# Lab notebook: a 94-residue minibinder on the KIF16B fragment

Target, a fragment of the kinesin-like protein KIF16B: MPSLALNTEDIEEPVVVVIPSFTLRGYGTDTHHEFEVKIRVLEEETWSVFRRYRRFREMHEHLKKKYPEVAALQFPPKKWFGNRTEKVVKERQNQLQEYVQNVLRVCRKNPDCPLHPNKSKYLSKQTLFEFSLFFKKGVFESSKHGTG

Starting binder: SLEELVREAFADLVERALSGEDEELYRLLKIVANMEEDAPGEAGQRAEEASLRIEQAAYDKVFVENGKEPSKEEFDEFLDFLNEAFKEHVSEFQ

KIF16B is a motor protein that carries early endosomes along microtubules. Every complex described here was modeled, and every binding outcome was computed from such models; nothing was measured.

## The site

At the center of the target site is a loop, P77 to T85, that presents two neighboring aromatic residues, W80 and F81, with K78 and K79 just before them and R84 just after. To one side lies a strongly basic patch made of R52, R54, R57 and R92, with Y53 among them. K87 and E91 sit on a nearby helix.

The starting binder met this surface with three helices and a loop. V32 on helix 2, I54 on helix 3, and L82, F86, K87 and V90 on helix 4 covered W80 and F81. Two polar side chains joined them: S51 hydrogen-bonded to the backbone of W80, and N83 to the backbones of W80 and F81. The binder's loop, M35 to P40, was acidic. In it E36 paired with R57, E37 with R92, and D38 with R52. Farther along, binder E48 paired with target R84, and binder D80 with target K87.

## The acidic loop and the aromatic pair

Round 1 combined D38W in the loop with K87F on helix 4. The pair was strongly disfavored by the calculation, and the starting design remained the running best. D38 had held a salt bridge to R52 and hydrogen bonds to the backbones of Y53 and R54; W38 only grazed R54, R57 and E58. F87 still lay against W80, as K87 had. A likely reason is the loss of a negative charge facing arginines, though the two mutations were not separated.

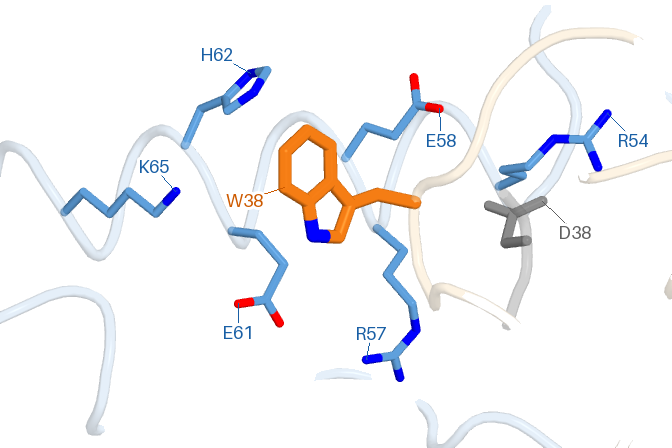
Close-up of D38W near target R54, R57 and E58, with the old binder laid onto the new pose; old side chain gray, new one orange, target residues blue. Only one of the repeated predictions is pictured each time, with dashes for its possible hydrogen bonds; the discussion ignores those that don't recur across predictions.

Round 2 brought E49D and E55N on helix 3 together with N83K on helix 4. Predicted affinity decreased sharply, and the running best stood. E49 had made no steady contact and E55 had only skimmed F81 and G82, whereas N83 had touched K79 and F81 and bonded to the loop's backbone. The model gave no trustworthy placement for the new side chains. N83K may have hurt by setting a positive charge near K79, but that is only an inference.

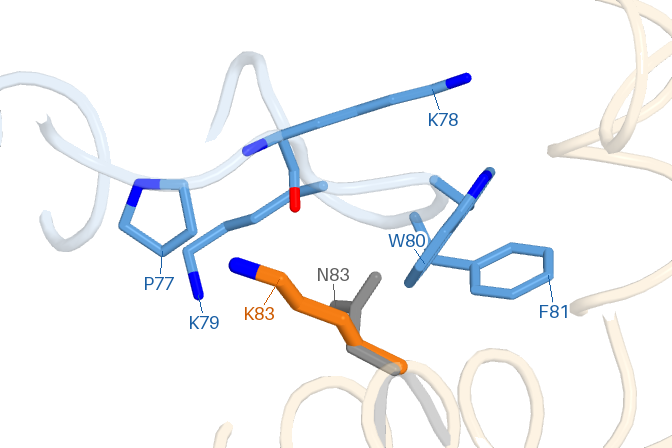
Close-up of N83K beside target K78, K79, W80 and F81, with the variant laid onto the earlier design's pose.

Round 3 joined P40D in the loop to Q45V and E55Q on helix 3. The calculation saw no real difference, so the running best was kept. D40 replaced a packing contact on R54 with a salt bridge to it, V45 lay against T29 as Q45 had, and Q55 still only skimmed F81 and G82. Elsewhere, E36 lost its salt bridge with R57. The new ion pair may have roughly offset the lost one.

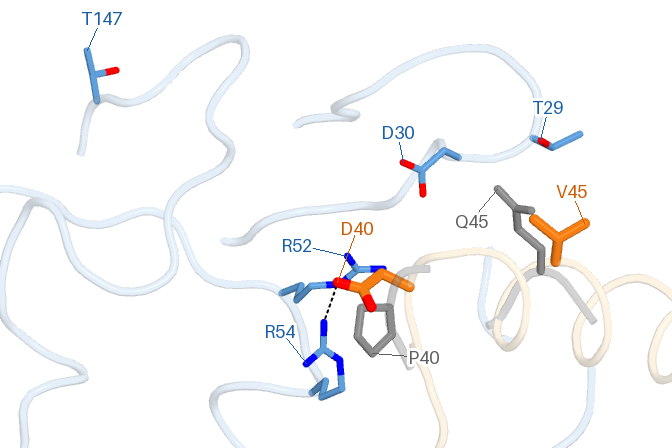
Close-up of P40D and Q45V near target T29, R52 and R54.

Round 4 put Q45E on helix 3 alongside L82M and F86R on helix 4. This was expected to hurt badly, and the running best did not change. E45 sat near the like-charged D30, while M82 still touched F81 and R86 still touched both W80 and F81. D38 lost its bond to the backbone of Y53, and K87 its contact with W80. One plausible cost was a charged side chain at 86 where an aromatic ring had met two others, but the three mutations cannot be told apart.

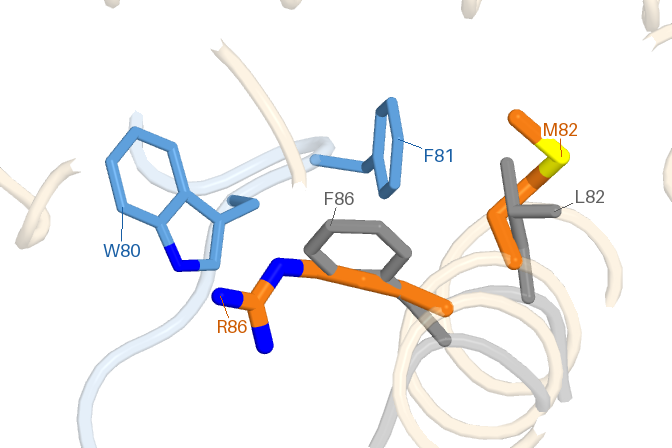
Close-up of F86R and L82M against target W80 and F81.

## Helix 3 and helix 4 around F81

Round 5 was a single mutation, S51F. It was strongly disfavored, and the running best held. S51 is a small residue on helix 3 whose side chain had bonded to the backbone of W80. Phenylalanine cannot make that bond and is much bulkier, which probably explains the drop, although no reliable position for F51 emerged.

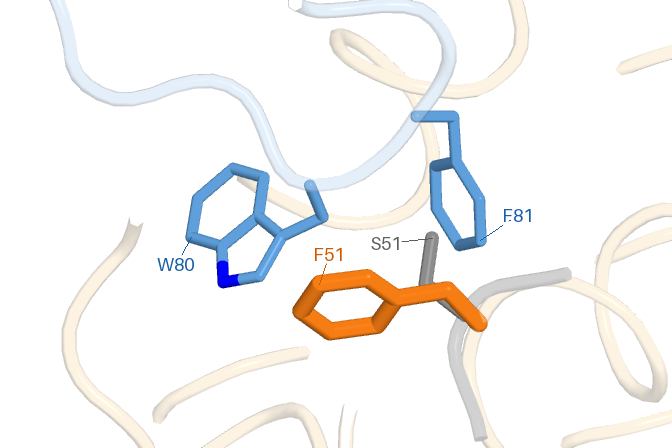
Close-up of S51F near target W80 and F81.

Round 6 combined Q45T and I54Y on helix 3 with N83M on helix 4. Predicted affinity fell steeply, leaving the running best in place. Before the change, Q45 had rested on T29, I54 on F81, and N83 on K79 and F81 while bonding to the loop's backbone. The model could not place the replacements with any certainty. Methionine cannot reproduce asparagine's side-chain hydrogen bonds, a possible part of the loss, but the round does not isolate it.

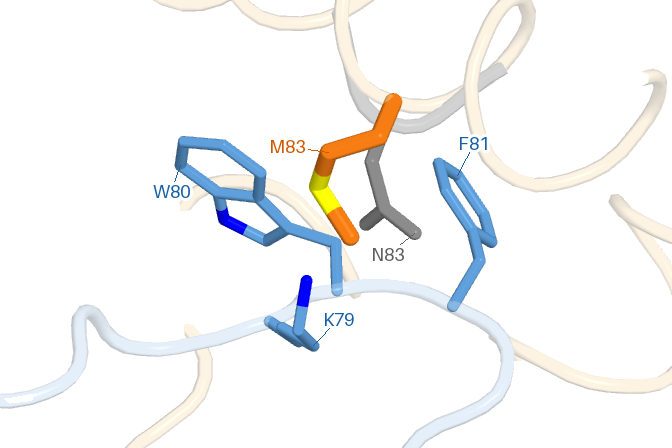
Close-up of N83M near target K79, W80 and F81.

Round 7 took A33V on helix 2, M35L in the loop and F86Q on helix 4. The prediction hardly moved, and the running best was retained. V33 gained a backbone hydrogen bond to K78, L35 kept the one M35 had made, and Q86 still lay against W80 and F81, while E37 lost its contact with K78. Glutamine is polar but uncharged, which may be why it was easier to accommodate at 86 than arginine had been.

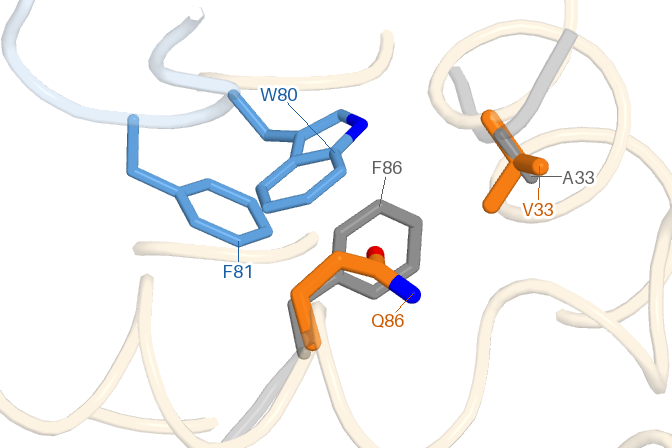
Close-up of F86Q and A33V near target W80 and F81.

Round 8 tested N83V by itself. The calculation disfavored it, though less severely than many earlier changes, and the running best stayed. V83 touched W80 and F81 but gave up N83's contact with K79 and its hydrogen bonds to the backbones of W80 and F81. D38, over in the loop, also lost its bond to the backbone of Y53. Here the mutation stood alone, so the cost belongs to position 83; the missing polar side chain is the likely cause.

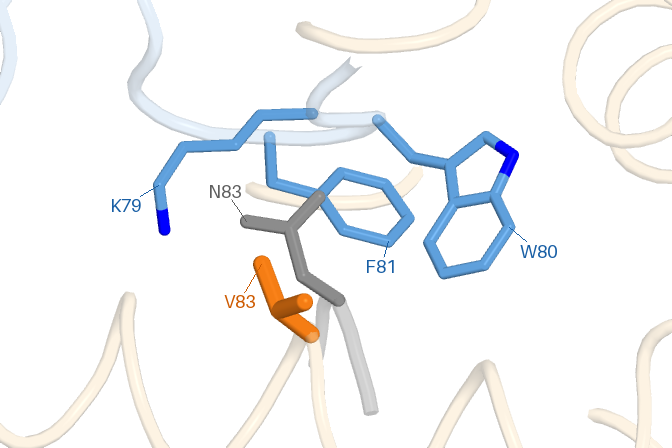
Close-up of N83V near target K79, W80 and F81.

## The loop facing R57 and R92

Round 9 set A33M on helix 2, E36M in the loop and V90L on helix 4 together. They were expected to hurt, and the running best was unchanged. M36 merely brushed R57 and K78, where E36 had paired with R57 despite lying near the like-charged E58. M33 skimmed W80, and L90 covered W80 as V90 had. E37 lost its contact with K78, and D38 its bond to the backbone of Y53. Exchanging an acid for a neutral side chain beside arginine may have contributed, but round 3 lost the same salt bridge at no net cost.

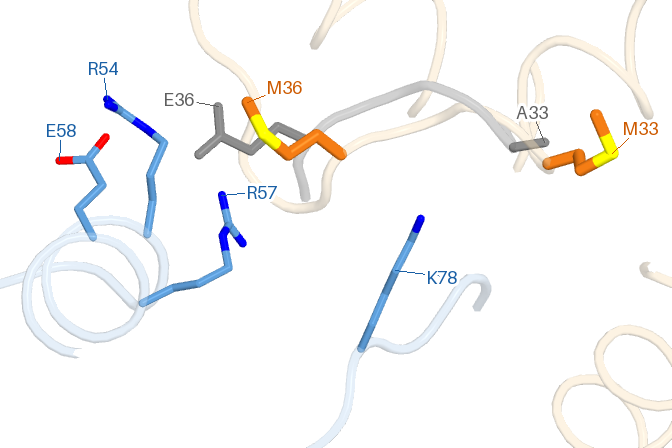
Close-up of E36M and A33M near target R54, R57, E58 and K78.

Round 10 was E37D alone, a change from one acid to a shorter one. It was favored by the calculation, and the design with D37 became the new running best. D37 kept the salt bridge with R92, the bonds to N83 and to the backbone of K79, its own backbone's bond to R57, and its contacts with Y53 and K78. Nearby, D38 gained contact with Y53 but lost its backbone hydrogen bond to R54. With so little changed, the contacts do not account for the gain.

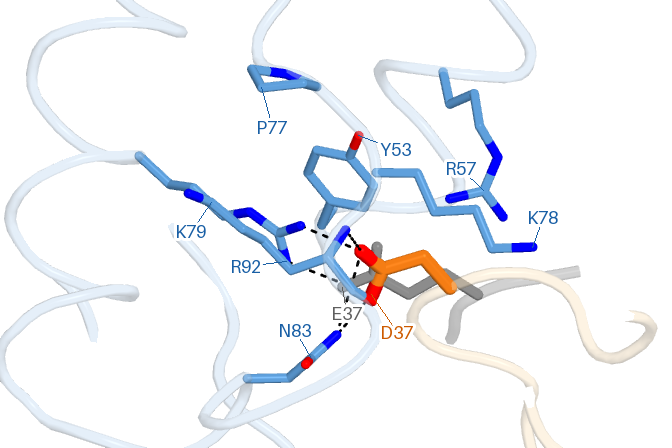
Close-up of E37D near target Y53, R57, K79, N83 and R92.

Round 11 paired E55D on helix 3 with N83S on helix 4. Predicted affinity dropped by a large margin, and the D37 design remained the running best. D55 grazed only F81, and S83 only skimmed W80 and F81, without N83's backbone-directed bonds or its contact with K79. L79 also came away from G82. A new salt bridge from D80 to K79 did not compensate. Serine is polar but smaller than asparagine, so reach may have been the problem.

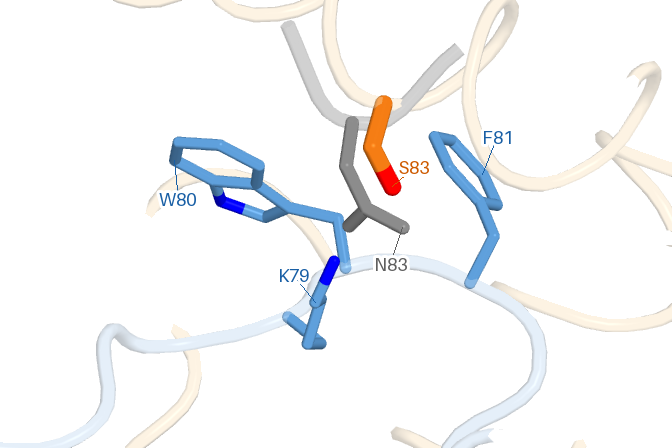
Close-up of N83S near target K79, W80 and F81.

Round 12 was E36Y alone. The calculation disfavored it strongly, and the running best was kept. Y36 gained contacts with K78 and W80 and a hydrogen bond to W80, but the whole binder shifted. D37 lost its backbone's bond to R57 and its side chain's bond to the backbone of K79, and D38 lost its bond to the backbone of Y53. The new aromatic contacts apparently did not repay those polar losses.

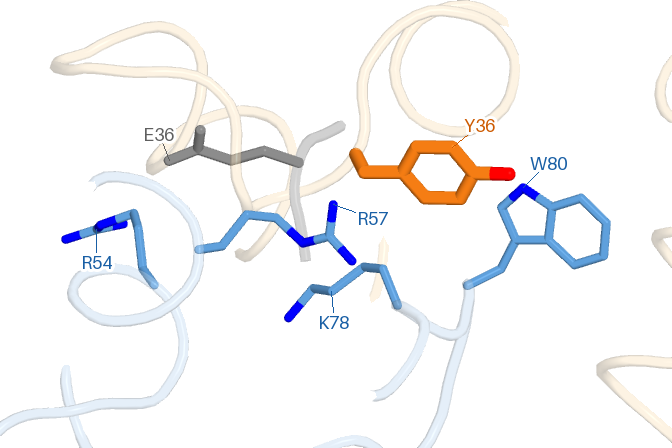
Close-up of E36Y near target R54, R57, K78 and W80.

Round 13 combined A33R on helix 2 with M35L in the loop. It was expected to be very harmful, and the running best did not move. R33 skimmed W80, and L35 rested on W80 but lost the backbone hydrogen bond to K78. E36 and D37 both lost contacts with R57, and D37 also left K78. Since M35L had been tolerated within round 7, the added positive charge near K78 is the likelier culprit, though not a proven one.

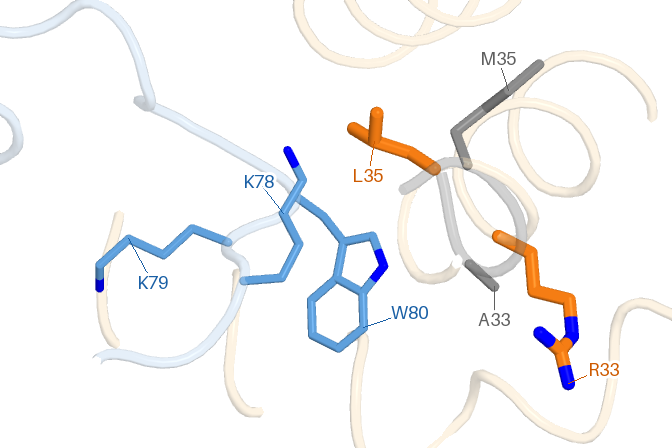
Close-up of M35L and A33R near target K78, K79 and W80.

## Helix 2, helix 3 and the arginine edges

Round 14 took A33L on helix 2, S51R on helix 3 and L79M on helix 4. Predicted affinity fell far below that of the running best, which stayed. A33 had only skimmed K78 and W80, S51 had bonded to the backbone of W80, and L79 had rested on G82. No dependable placement came out for the replacements. Arginine's bulk at position 51 is one possible cause among three.

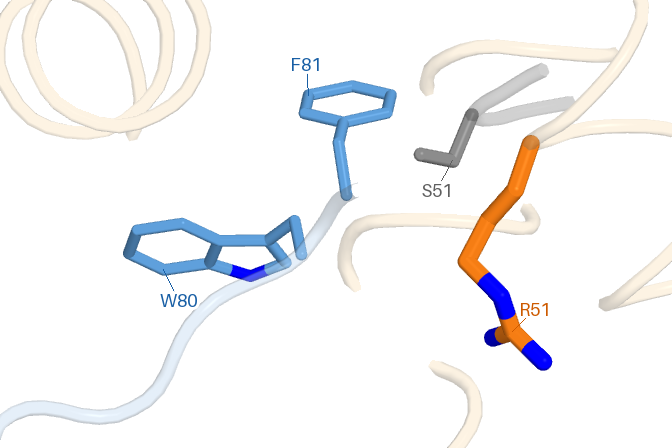
Close-up of S51R near target W80 and F81.

Round 15 joined A39E in the loop to E48Y on helix 3. The pair was expected to help, and both mutations were carried into a new running best. A39 had only brushed R52, whereas E39 formed a salt bridge with R54, a sensible match of charges. Y48 still lay against R84, without E48's negative charge, and Q45 gained a hydrogen bond to R84. S51 exchanged its bond to the backbone of W80 for contact with F81. The share owed to each mutation is unknown.

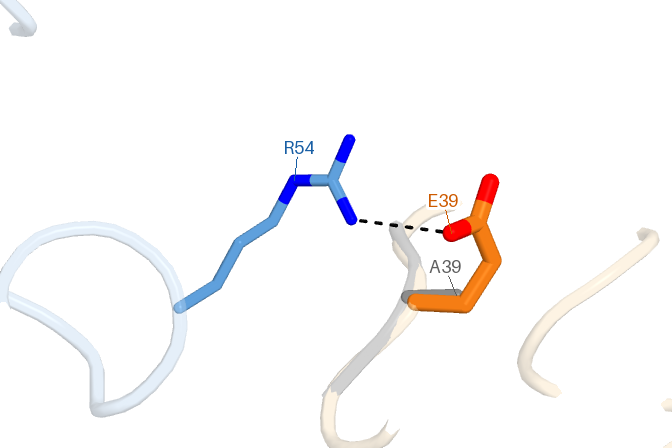
Close-up of A39E near target R54.

Round 16 brought V32I on helix 2, E36P in the loop and S51G on helix 3. Predicted affinity increased, and all three were kept in the next running best. I32 covered F81 as well as W80, and its backbone bonded to K78 and W80. P36 only skimmed R57, and G51 only skimmed W80 and F81. F10 now reached F81, the backbone of A33 bonded to K78, and P40 touched T147. Isoleucine's slightly larger greasy surface suits the aromatic pair, but the credit cannot be divided.

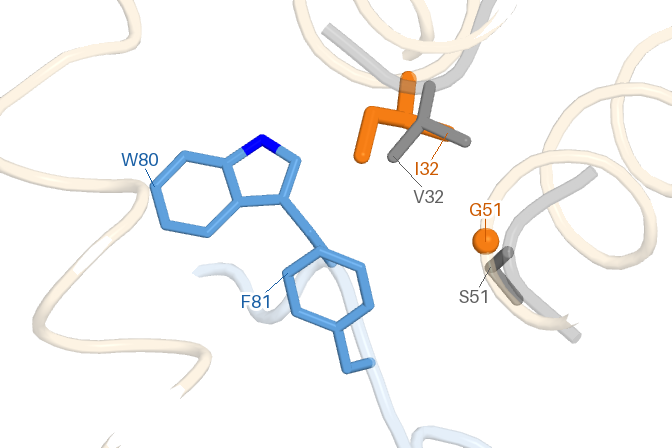
Close-up of V32I and S51G near target W80 and F81.

Round 17 put Y48E on helix 3 together with L82M and N83G on helix 4. It was strongly disfavored, and the running best from round 16 stood. E48 regained a salt bridge with R84, but Q45 lost its bond there. M82 still met F81, while G83 barely reached W80 and F81 and L79 left G82. Glycine has no side chain to replace asparagine's hydrogen bonds, a probable part of the loss.

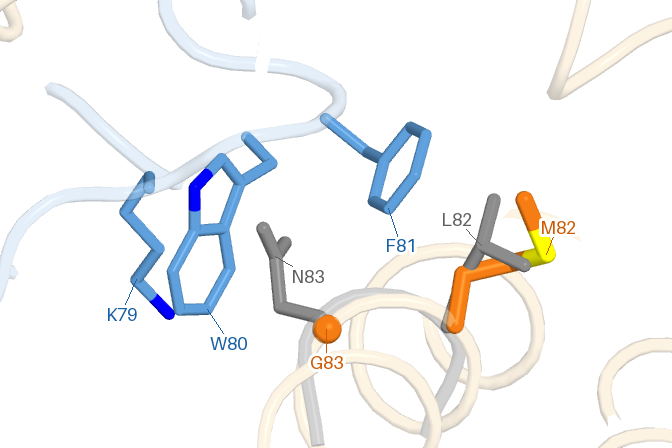
Close-up of N83G and L82M near target K79, W80 and F81.

Round 18 paired I32M on helix 2 with N83R on helix 4. The calculation expected serious harm, and the running best was again kept. R83 retained the bonds to the backbones of W80 and F81 but lay near the like-charged K79. M32 still covered W80 and F81, yet its backbone bonds to K78 and W80 were gone, as were the contacts from F10 to F81 and P40 to T147. Repulsion at K79 may have contributed.

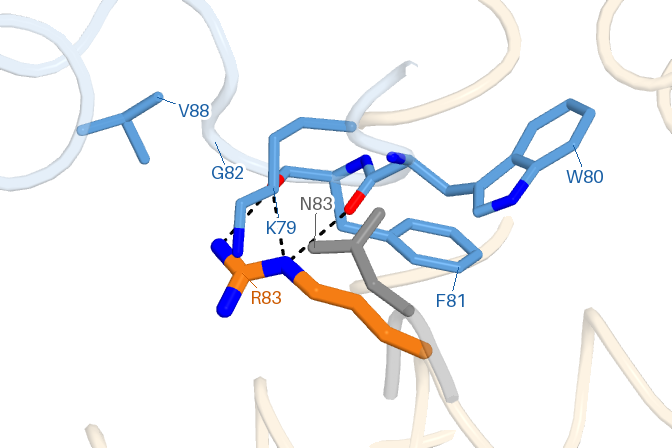
Close-up of N83R near target K79, W80, F81 and G82.

## The overall best and what this target wants

The design from round 16 finished as the overall best, strongly favored over the starting binder by the calculation. It carries V32I, E36P, E37D, A39E, E48Y and S51G.

Final binder: SLEELVREAFADLVERALSGEDEELYRLLKIIANMPDDEPGEAGQRAYEAGLRIEQAAYDKVFVENGKEPSKEEFDEFLDFLNEAFKEHVSEFQ

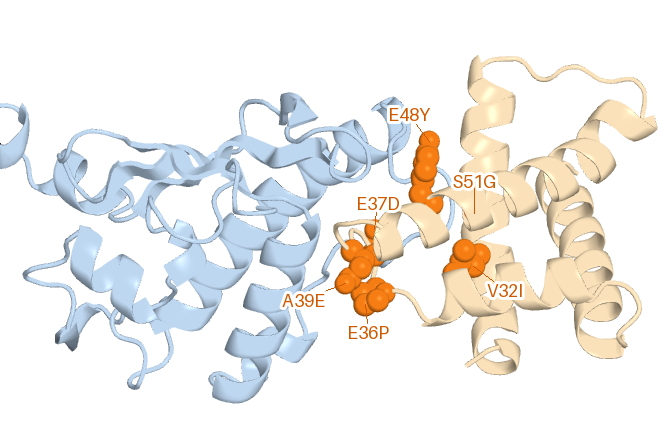
The whole final complex, target pale blue and binder pale orange, with the side chains that differ from the start shown as orange spheres.

The predictions favor a binder that covers target W80 and F81 with greasy side chains while bonding to the backbone of the same loop. Binder I32, I54, L82, F86 and V90 do the covering. At 86, glutamine was tolerated in a mixed round, while arginine appeared in a strongly disfavored one. L82M also appeared only in losing rounds, never alone.

Position 83 is best left as asparagine. Lysine, methionine, valine, serine, glycine and arginine all came with losses, and valine did so alone. Arginine kept the backbone bonds and still lost, so those bonds may not be the whole story. Position 51 seems to want something small: phenylalanine failed alone and arginine failed in company, while glycine arrived in a favored round.

Against the target's arginines, the predictions favor acids in the loop. D37 faces R92 and was favored on its own; D38 faces R52; E39 faces R54, though it was tested only alongside E48Y. Whenever D38's bond to the backbone of Y53 disappeared, the prediction worsened, an association rather than a proven cause. Position 36 need not be acidic, since proline was accepted in a favored round, but tyrosine there was clearly disfavored. At 48, next to R84, tyrosine came with a gain, though never by itself.

What the predictions warn against is bulk at position 51, the loss of N83, and, more tentatively, added positive charge beside K78 and K79.